A binder for this site on the L,D-TPase catalytic domain-containing protein from Paenibacillus has to cover a chemically mixed surface. A helical stretch sets acidic and polar side chains beside nonpolar ones, and a neighboring loop offers both hydrophobic residues and exposed backbone. The binder is a nanobody, and its residues, like the target's, are numbered sequentially along the chain rather than by an antibody scheme. All structures and binding effects described here are calculated, not measured.

Target sequence: MGYHIRVNLNANRTKLGSLKMYNDSGALVFGPVQALGRSEYGYSWSQTDGHTPTGVYSAAISKEPMPQTVKNKRSYGPSKYIIMDPVSGNALIAEQNGRSGLWIHGGDPADTGAPSYPLRPTHGCVRLSNEDQHSLIYVLSTLGGGTGKVTIAEV

Starting nanobody: QVQLQESGGGLEQPGGSLRLSCATSGVLSNVLLRGWYRQAPGKQRELVATFILGEGIKYADFVEGRFTISRDNAKNTVYLQMNGLRPEDTAVYYCHALATLLGSIVYRNYWGQGTQVTVSS

Structure prediction before any mutation:
Amino acid sequence: MGYHIRVNLNANRTKLGSLKMYNDSGALVFGPVQALGRSEYGYSWSQTDGHTPTGVYSAAISKEPMPQTVKNKRSYGPSKYIIMDPVSGNALIAEQNGRSGLWIHGGDPADTGAPSYPLRPTHGCVRLSNEDQHSLIYVLSTLGGGTGKVTIAEV
Amino acid sequence: QVQLQESGGGLEQPGGSLRLSCATSGVLSNVLLRGWYRQAPGKQRELVATFILGEGIKYADFVEGRFTISRDNAKNTVYLQMNGLRPEDTAVYYCHALATLLGSIVYRNYWGQGTQVTVSS
């Protein structure tokens, strides 16, 4: 069984986008949830540590969460992450320019206000709230938990 | 509509016990996760304990055997038995479900409004 995650990022990367997940039949099975594909440096998608590149990726769930150090809990949260390997579009161009290590993962919010928000920028990964990442991983298990596809677009 | 409603919070002394209850009104289908989170003042909301469909129960490390999650399916109710309470357990406790509604295959998170637990220092 496969899956297809659709990430629709705001063209203004400082604003939230959305994530939805579909099964092999094309039916929605999770989301929408909020997502952020923003570089903390504001760099272009083509540069190291830039905004998340649009395009198509193959996807796999990590074998384990990141080790649960204080820093990793803050940066990635307690859940497994989704590894994205570029297949086409700007994603593939960015890889050819030397970008690597792009994931979908959780992480603690920027310190103030609501428990799950605001989402913090990354070095190019897609960030969800810790709660939404946790839920995404368990819904993925209902689809066999194998490999899938991520499509990232600007809307 | 589905609503989750917590009860059983209150003030307790260190070493004391409380039992939280979470009743579900409405009908959830395909329940993947069903459990408890908490949020202390100035901190992020964090998992306490959850049933995981097909996998059993997961507890956060800070629980250290002091809390026990249980359920009564006939009453659509989940419980959290909290023993050995400590001041750092002071938080709002939220009931949670990751589930579909009847007739749907779309998973969503459902949250209660929270119940306050206060452990005196």

Each step applies one or more swaps to the template, the best design up to that point, and is judged against it.

Step 1 makes L98Y in CDR3, where leucine rests against S135 and V139 of the target helix. The variant underperforms in silico by a wide margin. It cannot be placed reliably on the target, so its contacts are unknown, but a rigid phenol may be too bulky for the space.

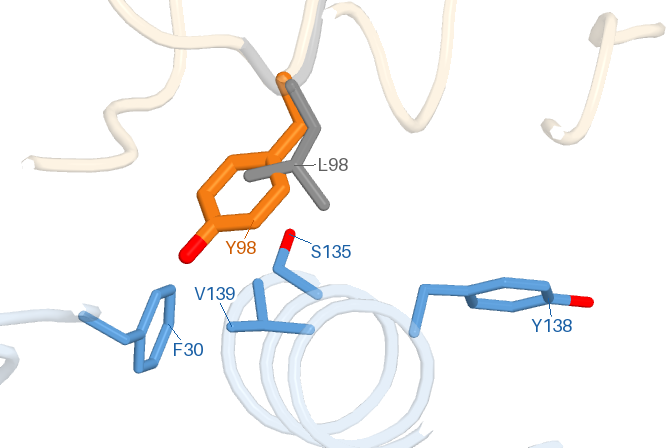
L98Y overlaid on the template's pose near target S135, Y138 and V139, with the old side chain gray, the new one orange and target residues blue. The close-ups each come from a single predicted structure, whose polar contacts are dashed; the text goes by what most predictions agree on, which may be fewer bonds.

Step 2 combines L32T/L98F/I105R. In the template, CDR1's L32 covers target Y138, V139 and T142, L98 meets the same helix, and I105 lies against target V29. The set is predicted to be very harmful. Again no dependable binding mode emerges. A second ring at 98 fits the idea of crowding, though making two nonpolar contacts polar could be equally responsible.

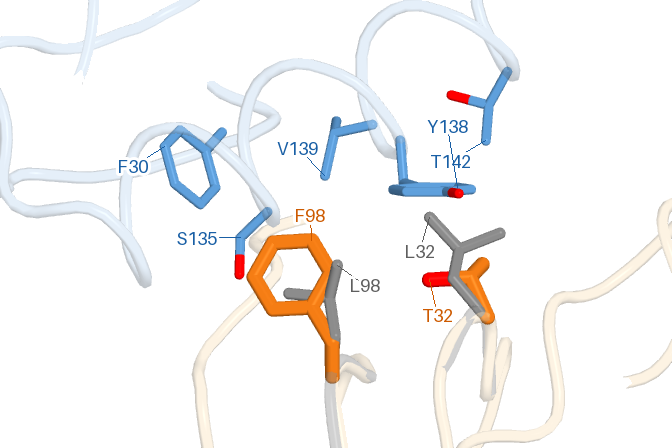
L98F and L32T overlaid on the template's pose near target S135, Y138, V139 and T142.

Step 3 tests I105V alone, shortening the CDR3 side chain that meets target V29. The swap is computed to be unfavorable. Valine only grazes target A27, L28 and V29, so the lost carbon may loosen this version of the loop.

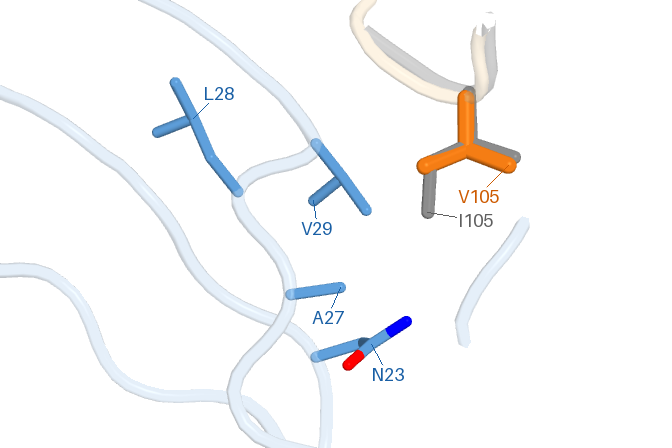
I105V beside target A27, L28 and V29.

Step 4 makes N30T/I105V/V106L. N30 has no lasting partner, while I105 touches target V29 and V106 touches target L28. This design outperforms the template in silico and replaces it. T30 stays off the target, V105 now holds against V29, and L106 spreads over L28, V29 and F30. Since I105V alone is unfavorable, leucine's wider nonpolar reach is a plausible cause, although it is not separated from N30T.

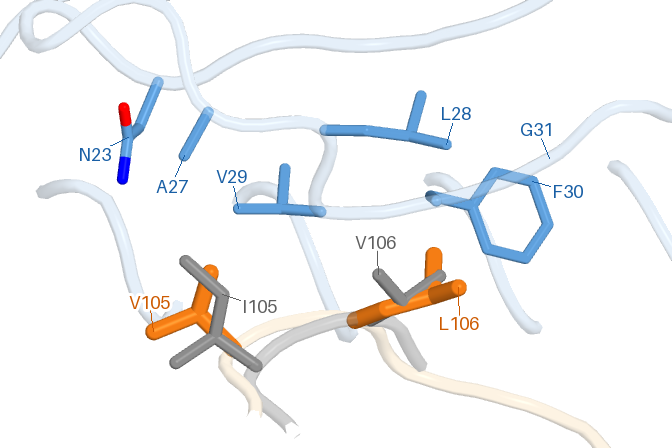
V106L and I105V beside target L28, V29 and F30.

Step 5 reverses a charge in CDR2 with K58E, where lysine makes no consistent contact. The swap is predicted to be helpful and is carried forward. E58 hydrogen-bonds to target H134 and Y138, whose side chains can donate to a carboxylate, and this probably drives the gain. The binder's L33 and L47 also reach H134, and its Y37 meets target E131. In exchange, R45 gives up its salt bridge to E131 and its contact with target P115, and Q39 loses a hydrogen bond to the backbone of target G113.

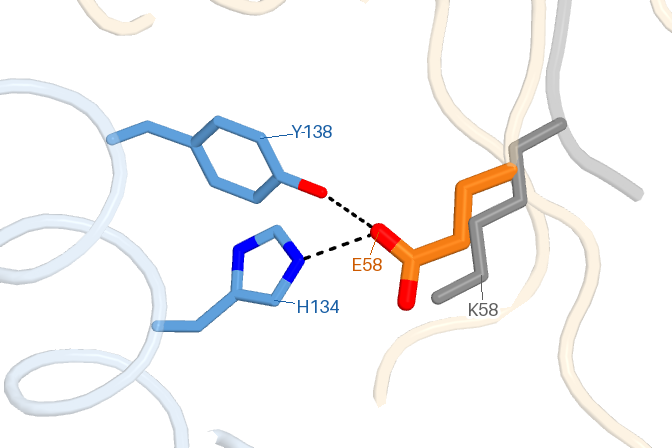
K58E beside target H134 and Y138.

Step 6 introduces L33Y in CDR1, where leucine lies against target H134 and Y138. The result is computed to be strongly unfavorable. Tyrosine keeps both contacts and adds a hydrogen bond to H134, and the R45 salt bridge returns. However, E58 loses its bond to Y138 and L47 leaves H134, suggesting that the ring disrupts its neighbors.

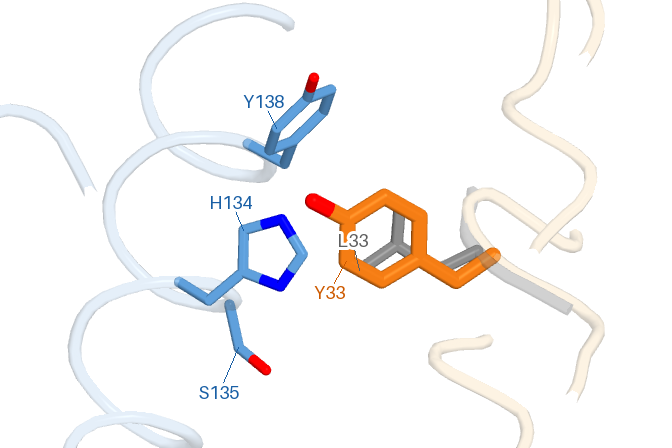
L33Y beside target H134, S135 and Y138.

Step 7 makes V105P at the contact with target V29. It is predicted to be harmless but brings no gain, so valine stays. Proline only brushes target A27, L28 and V29, and the R45 salt bridge reappears. Close contact at 105 thus seems dispensable here, perhaps because L106 now covers that loop.

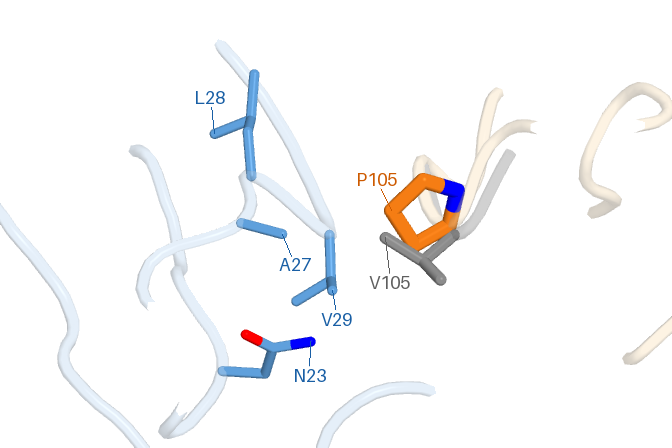
V105P beside target A27, L28 and V29.

Step 8 applies L32M to the leucine spanning target Y138, V139 and T142. The variant performs about like the template in silico and is not adopted. Methionine retains Y138 and T142 but not V139, while R45 again pairs with E131. A flexible nonpolar chain appears to be an adequate substitute.

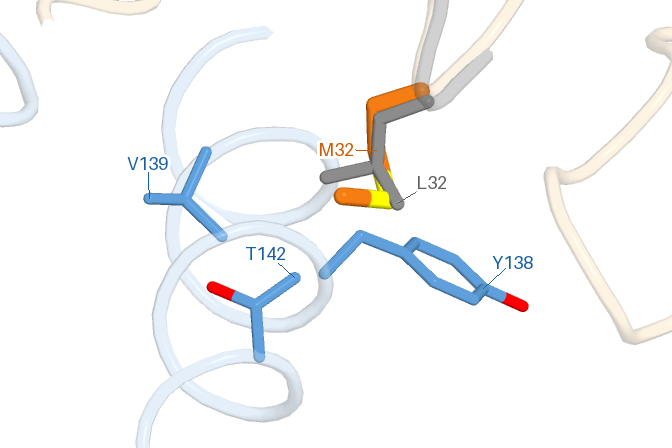
L32M beside target Y138, V139 and T142.

Step 9 makes G54D/A99M/L102E in CDR2 and CDR3, at positions with no persistent target contact. The set is computed to be neutral, and the template stands. The new residues also stay clear of the target, which probably explains the tolerance.

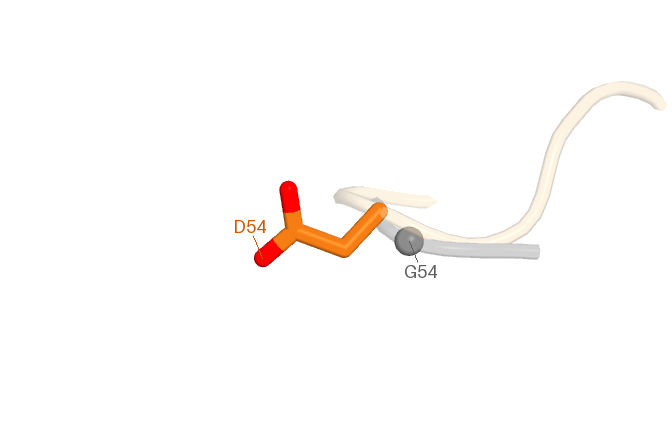
G54D, with no target residue near enough to draw.

Step 10 tests Y107L. This CDR3 tyrosine forms a backbone-to-backbone hydrogen bond with target V29 and leans on target V139. The variant underperforms in silico. Leucine preserves both interactions and the R45 salt bridge returns, but L98 loses V139 and L33 loses target H134. The larger aromatic side chain may help seat the surrounding interface.

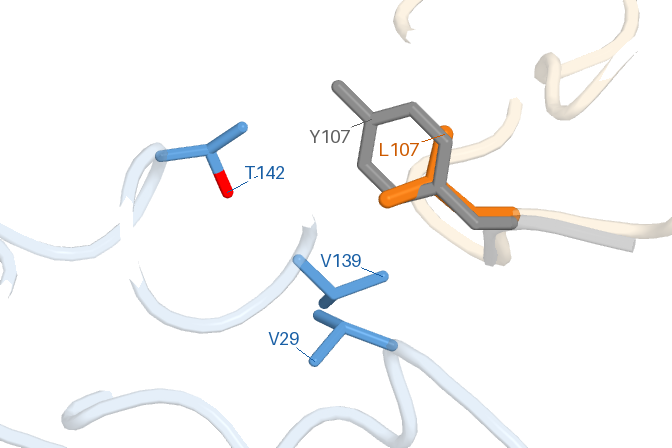
Y107L beside target V29, V139 and T142.

Step 11 combines S29G/A99M/L102E, none of which replaces a stable contact. The swaps are predicted to be harmless, without an advantage, and are not kept. They form no lasting contacts of their own, and L33 slips off target H134 at no evident cost.

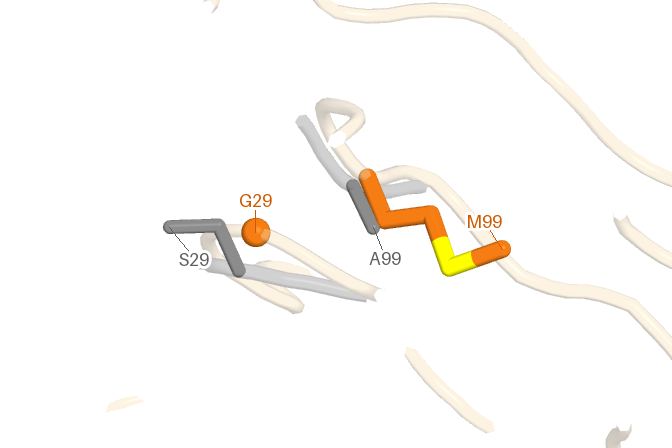
S29G and A99M, with no target residue near enough to draw.

Step 12 makes T30S/V105T/L106V. T30 has no regular partner, V105 touches target V29, and L106 covers target L28, V29 and F30. The combination is computed to be unfavorable. T105 hydrogen-bonds to the backbone of L28, but V106 reaches only L28. Elsewhere, Q39 bonds to the backbone of target A114, N109 to target D132 and R45 to E131. These polar gains apparently fail to offset the reduced nonpolar coverage, though no swap is isolated.

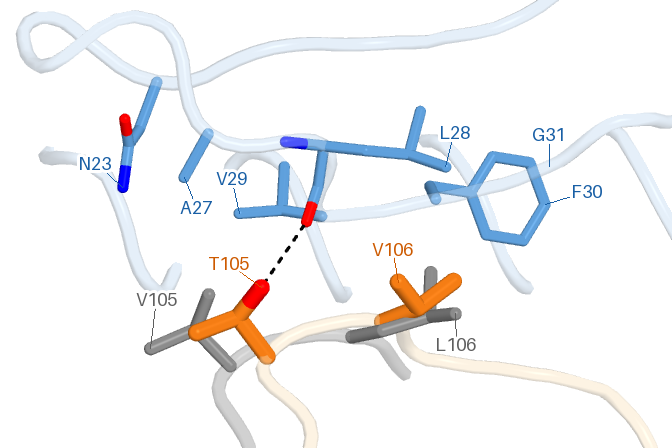
L106V and V105T beside target L28, V29 and F30.

Step 13 returns to the tyrosine bridging target V29 and V139, with Y107R. The swap is predicted to be severely harmful. The complex has no trustworthy arrangement, plausibly because a charged group is poorly accommodated among these nonpolar residues.

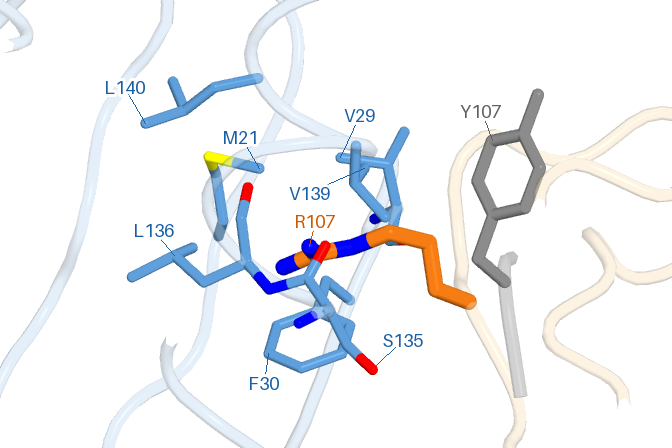
Y107R overlaid on the template's pose near target V29, F30, L136, V139 and L140.

Step 14 makes R34K/G54D/L102E, all at positions without sustained target contact. The design outperforms the template in silico and takes its place. None of the new residues engages the target, so contacts do not explain the gain. G54D and L102E belong to the neutral set of step 9, which points toward R34K, but that swap is never tested alone.

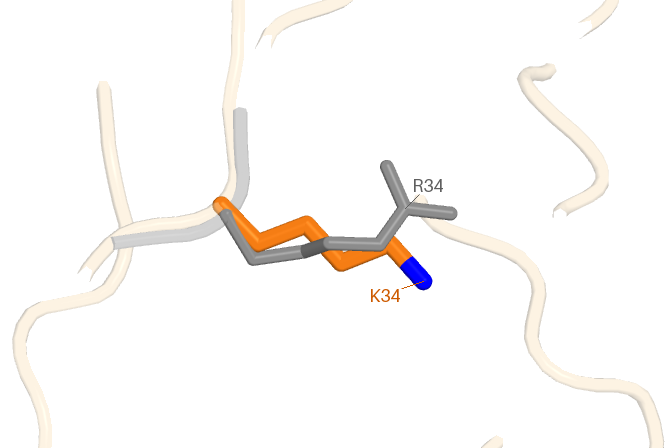
R34K, with no target residue near enough to draw.

Step 15 combines L32R/H96Y/Y107P. L32 covers target Y138, V139 and T142, H96 grazes target S135, and Y107 engages target V29 and V139. The set is computed to be highly unfavorable. No credible placement results, and the cause cannot be assigned. Arginine brings charge to a largely nonpolar patch, while proline removes both the aromatic ring and the backbone NH that could bond to V29.

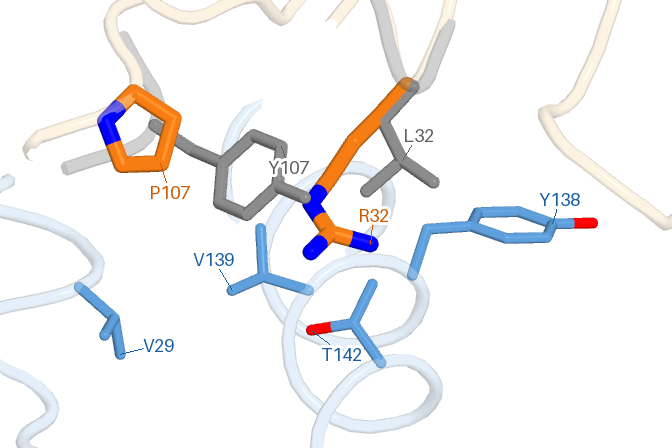
Y107P and L32R overlaid on the template's pose near target V29, Y138, V139 and T142.

Step 16 makes L33I/T50I/E55P. L33 contacts target H134 and Y138, while CDR2's T50 and E55 lightly touch H134 and Y138, respectively. The variant underperforms in silico. I33 keeps only Y138, I50 still just brushes H134, and P55 has no firm contact. L47 also leaves H134, although the R45 salt bridge returns. Thinner coverage of the histidine may contribute, but L33 loses it harmlessly in step 11.

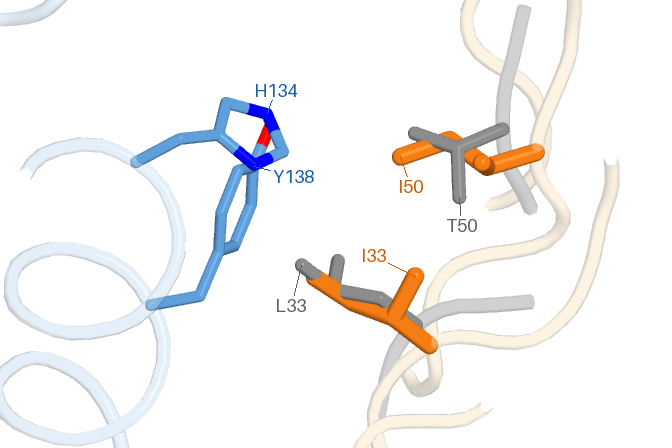
L33I and T50I beside target H134 and Y138.

The best design overall comes from step 14 and carries N30T/R34K/G54D/K58E/L102E/I105V/V106L. It far outperforms the starting nanobody in silico, and its interface is predicted with confidence.

Final nanobody: QVQLQESGGGLEQPGGSLRLSCATSGVLSTVLLKGWYRQAPGKQRELVATFILDEGIEYADFVEGRFTISRDNAKNTVYLQMNGLRPEDTAVYYCHALATLEGSVLYRNYWGQGTQVTVSS

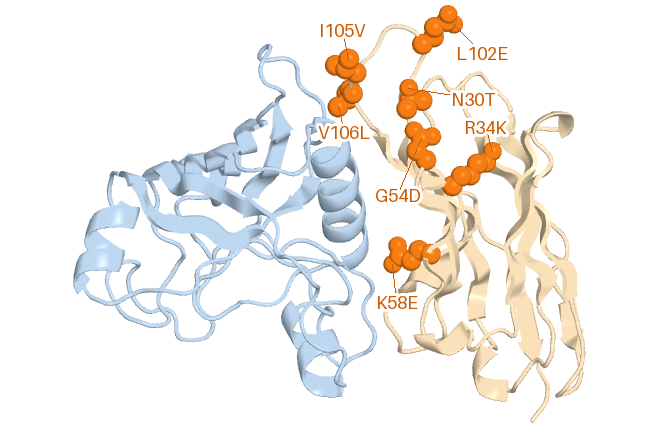
The final complex, with the target pale blue, the binder pale orange and side chains that differ from the start as orange spheres.

The predictions favor a binder that covers both the target's helix and its adjacent loop with well-fitted nonpolar side chains. Against the helix, they favor leucine at binder positions 33 and 98 and leucine or methionine at 32, with L47 and I52 also in contact. Against target L28, V29 and F30, the favored designs carry leucine at 106, while 105 accepts valine or proline. Y107 links the two surfaces, with its backbone bonded to V29 and its ring on V139.

The favored polar feature is glutamate at 58, paired with target H134 and Y138. At the periphery, the binder's N109 and Q44 hydrogen-bond to target S135 and D108, and its Y37 and W111 rest on target E131. The R45 salt bridge appears dispensable, and noncontacting positions 54 and 102 tolerate acidic residues. The predictions argue against aromatic rings at 33 or 98, a smaller or charged residue at 107, and trading nonpolar coverage for extra hydrogen bonds. Polar or charged residues at 32 are also suspect, though they appear only alongside other swaps.